# Nanobody design against 6-carboxy-5,6,7,8-tetrahydropterin synthase

The target is 6-carboxy-5,6,7,8-tetrahydropterin synthase from Spirochaetaceae. The site combines strands that offer backbone hydrogen bonds with a largely hydrophobic loop flanked by acidic residues.

Target sequence: MINSASEVYMYFLKVESEFSAALYLSNCDDSYKGMHGHDFDVIVTLYSKELKDGMVYDYTQIKSSLNELAQSLDLVLLNDKPPFSELNPTVESIAKYFYDNLIEELEDLPIYEVEVIQTKGLSASFRPNV

Starting nanobody (VHH): QVQLVESGGGLVQAGGSLRLSCAASGSVDNIHIMGWYRQAPGKQREVVATSSNDGRTFYADSVKGRFTISRDNDKNTVDLQMNNLKPEDTADYYCRAFHRISPTYYEDYWGQGTQVTVSS

This is the structural model for those sequences.
Amino acid sequence: MINSASEVYMYFLKVESEFSAALYLSNCDDSYKGMHGHDFDVIVTLYSKELKDGMVYDYTQIKSSLNELAQSLDLVLLNDKPPFSELNPTVESIAKYFYDNLIEELEDLPIYEVEVIQTKGLSASFRPNV
Amino acid sequence: QVQLVESGGGLVQAGGSLRLSCAASGSVDNIHIMGWYRQAPGKQREVVATSSNDGRTFYADSVKGRFTISRDNDKNTVDLQMNNLKPEDTADYYCRAFHRISPTYYEDYWGQGTQVTVSS
């Protein structure tokens, strides 16, 4: 009937954090050899069709968890920390790292996308597809 | 071009305290990050704590609240105050410095290490 309209709205919430870290890439072209340092930005986009108390997700919970996770990578060589002791710390793998840790920590976290920006013009995203 | 010398290791009872110190010499301009790593017998080397030249710090979860890193940019030293020590803290402790040679490139340097033994 009329009350079952086909129009569907999606709400999006973005939360950002940052960290500074060093890294190197293994088994790659010589142009990637050497230890590099970058100031990373991390943007987590959540989404929902419905709001709970007017929010997509509790702002305090997601902001606190994202900042804590980013701080755990701040001022370190990423290659010294699992999984990056065995997996190259590329912008793609870092984006997935944030996704995996956030969904493990926070209940029912509706992540649309995790984006990691290494420098102006270079970023990667992880989007969970189900 | 950077030399790192550690001191302060030794034997201490569980619950006790030790202070490690690391002094950098040589080409000490632009040492962005200094820190402490450790390696216990049969384990991989792990980061313990780091400090940037602008005063930011990092701590591994296993030492938060017990260890304090401090850095003196004028003396080019980094110290690690270790309180409430546990047998699990027994390891060789290494100073590491990340020397920034360009906006995005580092060279790193290691000290020779100092042994910390925590007896139960």
């Amino acid at each position: 009937m009329i009350n079952s309209a086909s129009e569907v709205y999606m709400y999006f919430l973005k939360v950002e954090s940052e960290f500074s870290a060093a890294l190197y890439l293994s088994n790659c072209d010589d142009s990637y050899k050497g230890m590099h340092g970058h100031d990373f930005d991390v943007i987590v986009t959540l989404y929902s069709k419905e709001l709970k108390d007017g929010m997509v997700y509790d702002y305090t919970q997601i902001k606190s968890s994202l900042n804590e996770l980013a701080q755990s990578l701040d001022l370190v060589l990423l290659n010294d920390k699992p999984p990056f002791s065995e997996l190259n710390p590329t912008v793609e793998s870092i984006a997935k790292y944030f996704y995996d840790n956030l969904i493990e920590e926070l209940e029912d976290l509706p992540i649309y996308e995790v984006e990691v920006i290494q420098t102006k013009g270079l970023s990667a995203s992880f989007r969970p597809n189900v | 071009q950077v030399q790192l010398v550690e001191s302060g290791g030794g034997l201490v009872q569980a619950g006790g305290s030790l202070r490690l110190s690391c002094a950098a010499s040589g080409s000490v301009d632009n040492i962005h990050i200094m820190g402490w790593y450790r390696q216990a017998p049969g384990k991989q080397r792990e980061v313990v704590a780091t400090s940037s030249n602008d005063g930011r710090t990092f701590y591994a979860d296993s030492v938060k609240g017990r260890f304090t890193i401090s850095r003196d940019n004028d003396k080019n030293t980094v110290d690690l105050q270790m309180n409430n020590l546990k047998p699990e803290d027994t390891a060789d402790y290494y100073c590491r410095a990340f020397h920034r040679i360009s906006p995005t490139y580092y060279e790193d340097y290691w000290g020779q290490g100092t042994q910390v033994t925590v007896s139960s």

Nothing here is measured: all structures and outcomes are computational predictions. Numbering runs sequentially along each chain, without an antibody scheme, and residues belong to the binder unless marked as the target's.

## CDR2 and CDR3 across the loop and strands

The first design combines R96Y and F98L in CDR3. Arg96 forms a salt bridge with target Asp80, while Phe98 rests against target Met35 and Leu77. The pair scores far below the starting nanobody, which remains the current lead. No reliable binding pose emerges. Losing a charge pair and an aromatic ring together could explain this, but their effects cannot be separated.

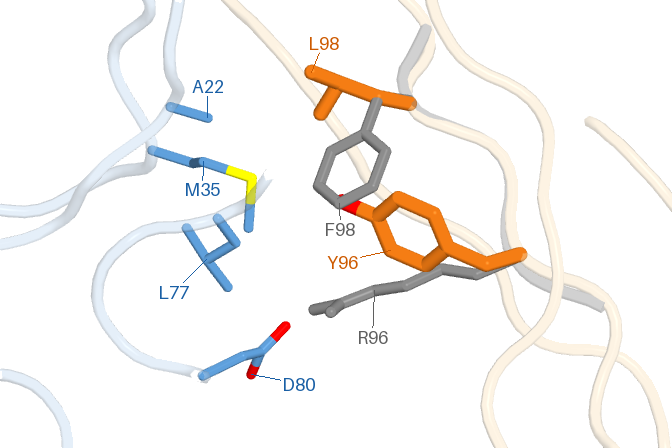
R96Y and F98L overlaid on the starting pose, with old side chains gray, new ones orange, and target Ala22, Met35, Leu77 and Asp80 blue. The close-ups each come from a single predicted structure, whose polar contacts are dashed; the text goes by what most predictions agree on, which may be fewer bonds.

Next come F58L in CDR2 and D108E in CDR3. Phe58 covers target Ser72 and Val76, and Asp108 lies against target Met35. Predicted affinity falls sharply, so neither is kept. The binder cannot be placed with confidence, leaving it unclear whether the missing ring, the longer acid or both are responsible.

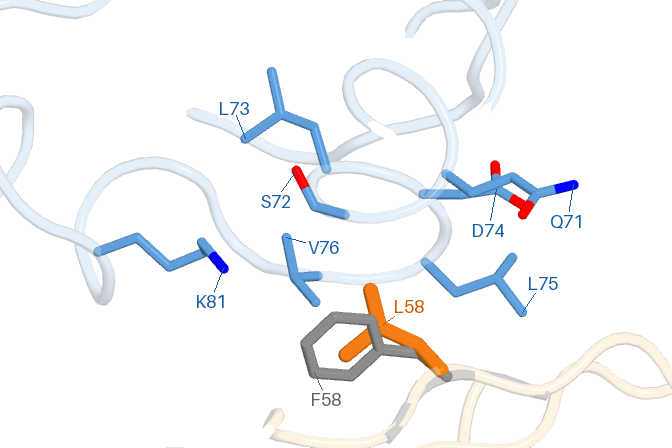
F58L superimposed on the starting pose near target Ser72, Val76 and Lys81.

Another design pairs F58Y with Y106L. Phe58 contacts target Ser72 and Val76, while Tyr106 in CDR3 touches target Ala22, Met35 and Gly37 and shares a backbone hydrogen bond with that methionine. This one comes out ahead in the prediction and becomes the current lead. Tyr58 preserves the ring's packing and adds a hydrogen bond to target Lys81. Leu106 keeps the backbone bond and lies along target Met35, His36 and Gly37. The new hydroxyl plausibly helps, although either substitution could account for the gain.

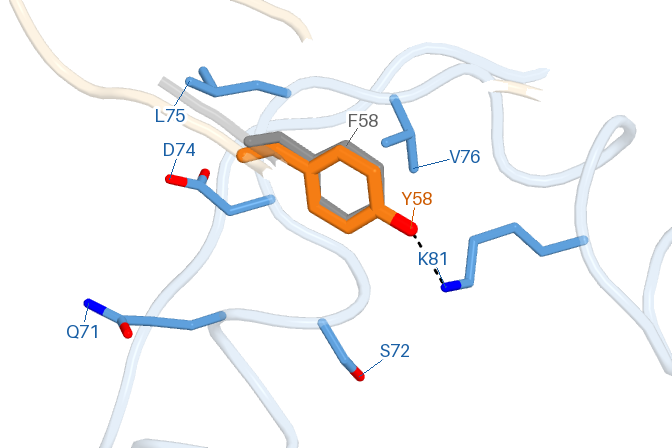
F58Y beside target Ser72, Val76 and Lys81.

T50D changes a CDR2 threonine that hydrogen-bonds to the backbone of target Leu75. It is predicted to be highly damaging and is dropped. There is no dependable pose to inspect, but a charged aspartate cannot donate a hydrogen bond as threonine does, and it may be unwelcome near target Asp74.

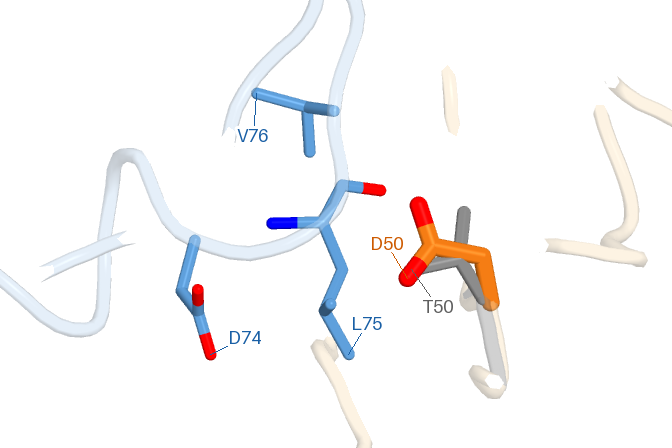
T50D placed on the current lead's pose by target Asp74, Leu75 and Val76.

With L106T, a small polar residue replaces the leucine lying along target Met35, His36 and Gly37. The design scores far below the current lead. Thr106 retains its packing and backbone bond with target Met35 and hydrogen-bonds to the backbone of target Gly37. Meanwhile, Thr104 trades its backbone bond with that glycine for one to target His36, and Phe98 reaches target Ala22. The new contacts probably fail to repay the reduced hydrophobic cover and disturbed backbone pairing.

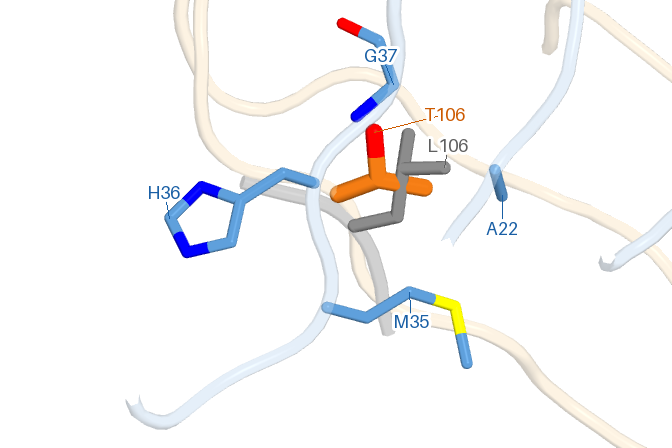
L106T with target Ala22, Met35, His36 and Gly37.

T50M and R96Y together alter the hydrogen bond to target Leu75 and the salt bridge to target Asp80. Predicted affinity drops steeply, and the current lead stands. The prediction settles on no trustworthy arrangement. Methionine has no hydroxyl and tyrosine no positive charge, so the binder may be losing both polar anchors at once.

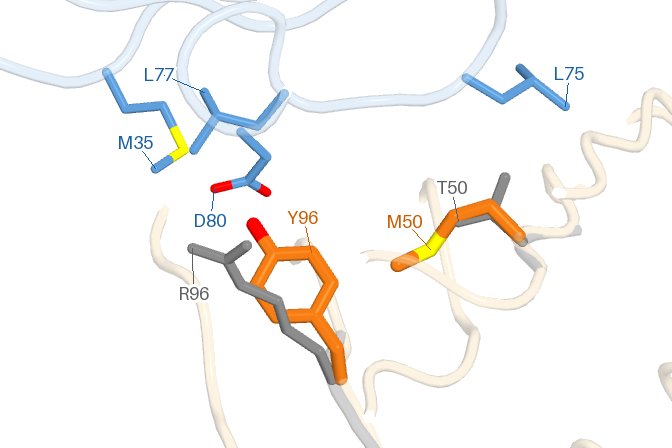
T50M and R96Y overlaid on the current lead's pose near target Leu75, Leu77 and Asp80.

## The CDR3 tip and CDR1 beside the strands

P103G and Y105E sit at the tip of CDR3. Pro103 has no persistent target contact, and Tyr105 leans on target His36. The combination is predicted to be advantageous, and both substitutions carry forward. Gly103 still lacks a steady partner, Glu105 touches the same histidine, and Thr104 gains packing against target His38. A more flexible loop might settle better along the strand, but the contacts do not show which substitution matters.

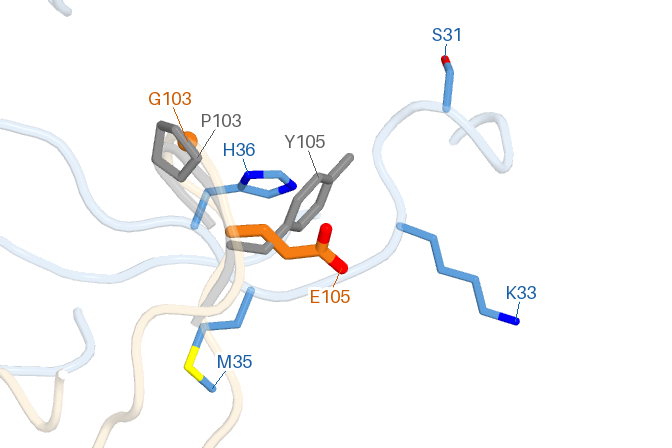
P103G and Y105E near target Lys33, Met35 and His36.

In CDR1, H32W replaces a histidine that makes no consistent contact with the target. Predicted affinity rises, making this the current lead. Trp32 spreads over target Ser20, Ala21 and Gly37, and both Phe98 and Leu106 now touch target Ala22. Framework Tyr37 loses its hydrogen bond to target Asp80. The broad indole seems to suit this patch of small residues, reaching surface that histidine leaves uncovered.

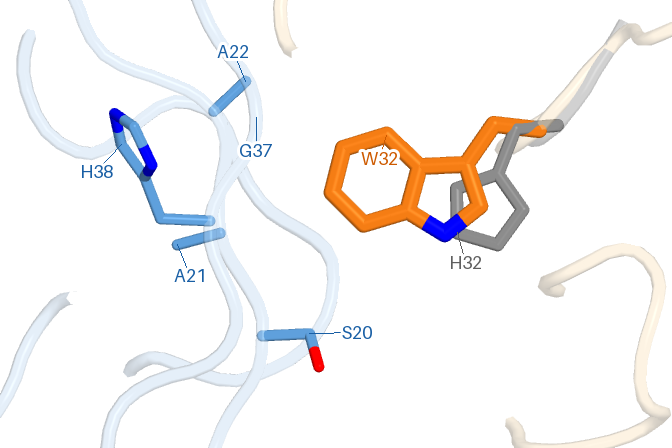
H32W alongside target Ser20, Ala21 and Gly37.

The next design makes I33F and L106Y. Ile33 in CDR1 touches target Leu75, and Leu106 contacts target Ala22 and the Met35 to Gly37 stretch. The result is roughly level in the prediction, so the current lead is retained. Phe33 extends its contacts to target Ala22 and Val76, while Tyr106 gives up that alanine but keeps the rest, including the backbone bond. Tyr37 bonds to target Asp80 again. Both rings appear to fit, though opposing effects could be cancelling.

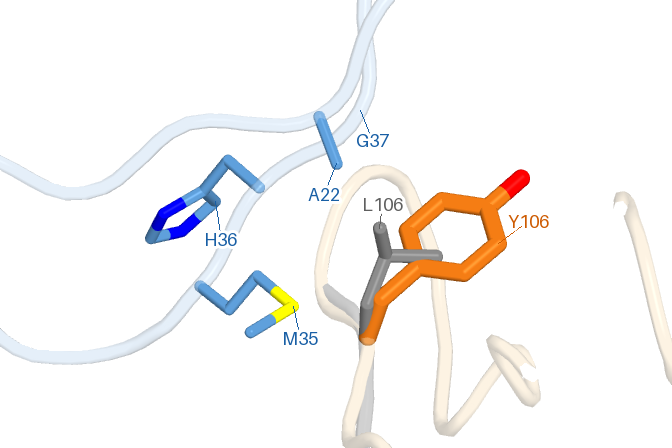
L106Y against target Ala22, Met35, His36 and Gly37.

## Around the target's Leu75 loop and Met35

S52A and R96Y change a CDR2 serine touching target Leu75 and the arginine paired with target Asp80. The design comes out behind in the prediction and is set aside. Ala52 still meets the leucine, but Tyr96 finds no stable partner and Phe98 loses target Leu77. Tyr37 now packs against and hydrogen-bonds to target Asp80. The missing salt bridge is the likelier cause, although R96Y is not tested alone.

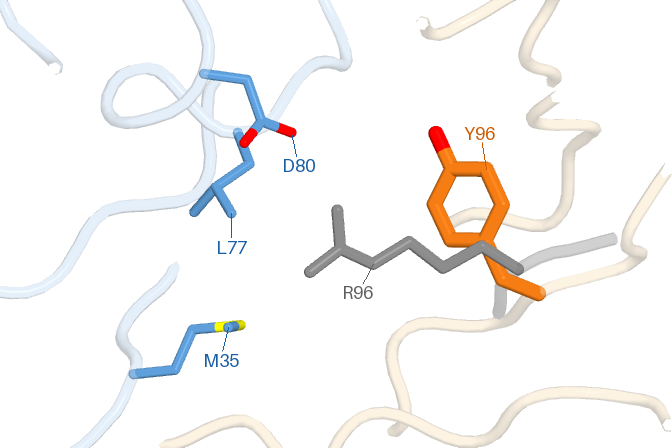
R96Y with target Met35, Leu77 and Asp80.

F98V puts valine in place of the ring that spans target Ala22, Met35 and Leu77. It scores below the current lead. Val98 only grazes target Met35, and the return of the bond between Tyr37 and target Asp80 does not compensate. Valine is probably too short to bridge the hydrophobic surface between strands and loop.

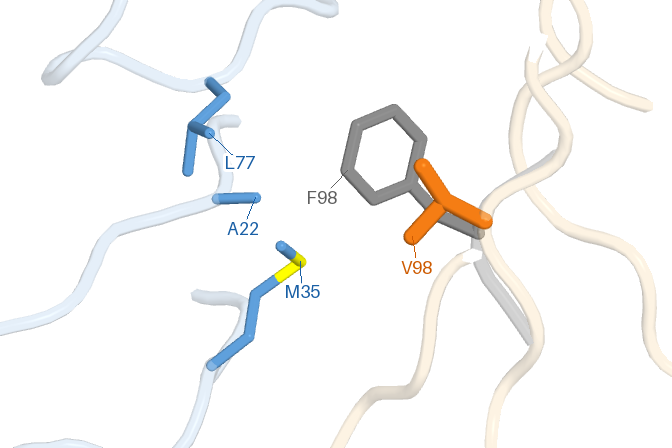
F98V among target Ala22, Met35 and Leu77.

S52P swaps the serine next to target Leu75 for proline. Predicted affinity falls, so serine stays. Pro52 keeps that contact, and Glu105 picks up a contact with target His36 that is not steady in the current lead. These contacts do not explain the decline, though proline may constrain the CDR2 backbone unfavorably.

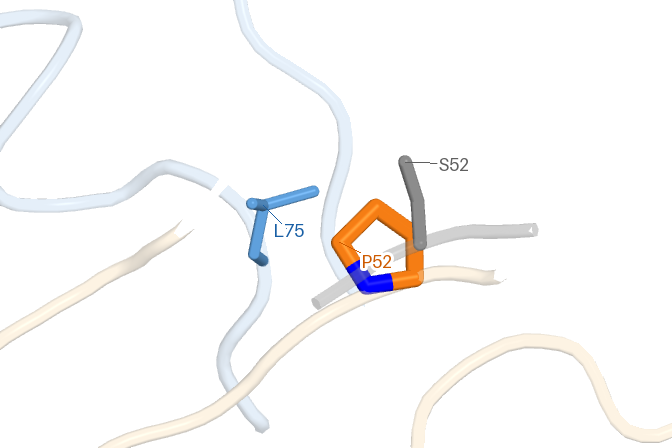
S52P next to target Leu75.

W32I comes paired with T50Y. Trp32 covers target Ser20, Ala21 and Gly37, and Thr50 bonds to the backbone of target Leu75. This design lands far behind in the prediction and is discarded. Its placement on the target is uncertain. Isoleucine may cover too little of the strands, and tyrosine may be too bulky for threonine's place.

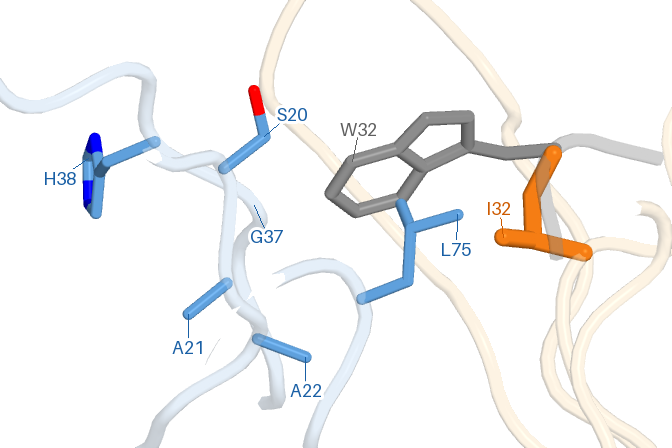
W32I superimposed on the current lead's pose near target Ser20, Ala21 and Gly37.

R96K and F98R revisit the salt bridge to target Asp80 and the ring over target Ala22, Met35 and Leu77. Together they are predicted to be severely damaging, and neither is adopted. Lys96 keeps the positive charge but makes no lasting contact, while Arg98 touches the alanine and methionine without the leucine. Position 96 may need arginine's reach and forked tip, and a charge at 98 probably suits its nonpolar surroundings poorly.

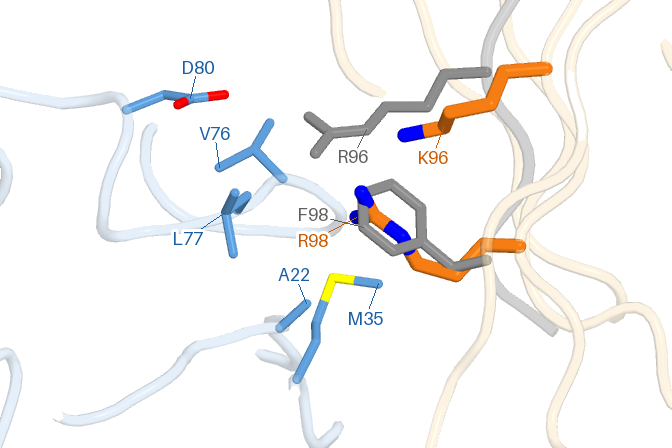
R96K and F98R near target Ala22, Met35, Leu77 and Asp80.

F98T and L106V change two residues that both contact target Ala22 and Met35. The design scores far below the current lead. Thr98 has no regular target contact. Val106 keeps the backbone bond and touches target Met35 and His36, but loses target Ala22 and Gly37. Shortening both side chains likely leaves their shared patch underpacked.

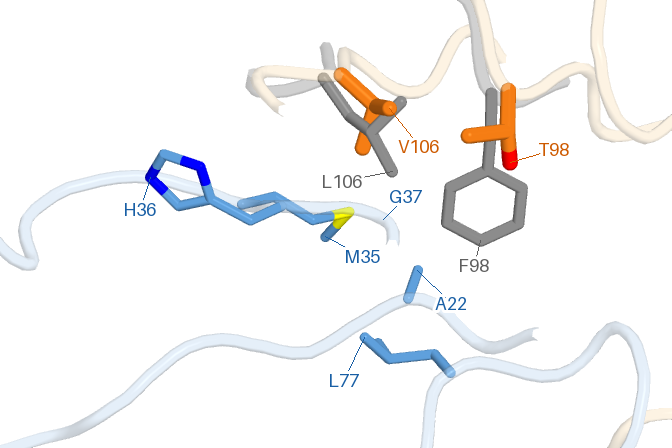
F98T and L106V beside target Ala22, Met35, Gly37 and Leu77.

I33L shifts the branch point of the side chain touching target Leu75. It is predicted to be tolerated, with essentially no change, and the current lead keeps isoleucine. Leu33 makes the same contact, and Tyr37 recovers its bond to target Asp80. Exact hydrophobic shape seems to matter little here.

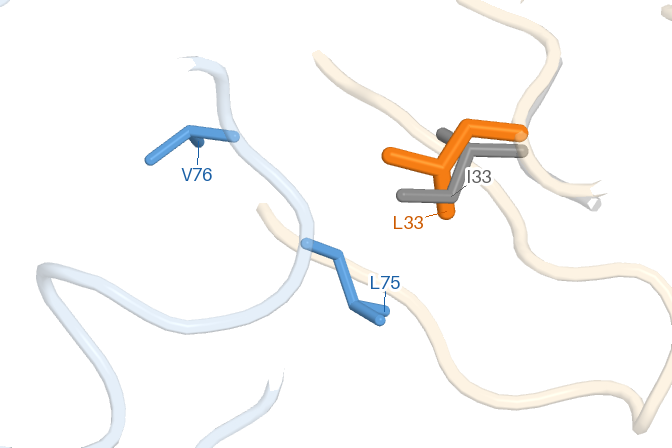
I33L by target Leu75 and Val76.

## The whole interface

The best design carries H32W, F58Y, P103G, Y105E and Y106L. It scores far above the starting nanobody and has a confidently predicted interface.

Final sequence: QVQLVESGGGLVQAGGSLRLSCAASGSVDNIWIMGWYRQAPGKQREVVATSSNDGRTYYADSVKGRFTISRDNDKNTVDLQMNNLKPEDTADYYCRAFHRISGTELEDYWGQGTQVTVSS

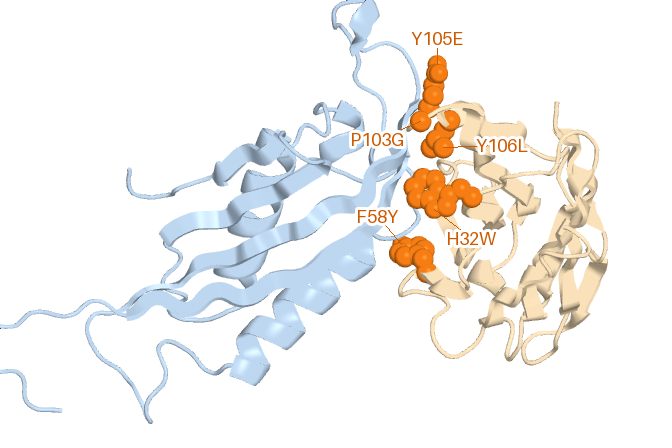
The final complex, with the target pale blue, the binder pale orange and side chains that differ from the start as orange spheres.

Along the strands, the predictions favor broad packing alongside backbone pairing. That means a large aromatic at binder position 32 over target Ser20, Ala21 and Gly37, and a phenyl ring at 98 linking target Ala22, Met35 and Leu77. Position 106 takes leucine or tyrosine, with its backbone bonded to target Met35 and that of Thr104 to target Gly37. Gly103 and Glu105 are favored as a pair.

Around the loop, they favor Arg96 facing target Asp80, a small hydroxyl-bearing residue at 50 for the backbone of target Leu75, and an aromatic at 58, where tyrosine also reaches target Lys81. Position 33 appears to accept several hydrophobic shapes. Arg56 pairs with target Asp74 in both the starting and final designs, but its contribution is untested.

The predictions argue against short side chains at 98 or 106, aspartate at 50 and proline at 52. Replacing Arg96, enlarging Thr50 or putting a charge at 98 also looks unfavorable, although that evidence comes only from paired substitutions.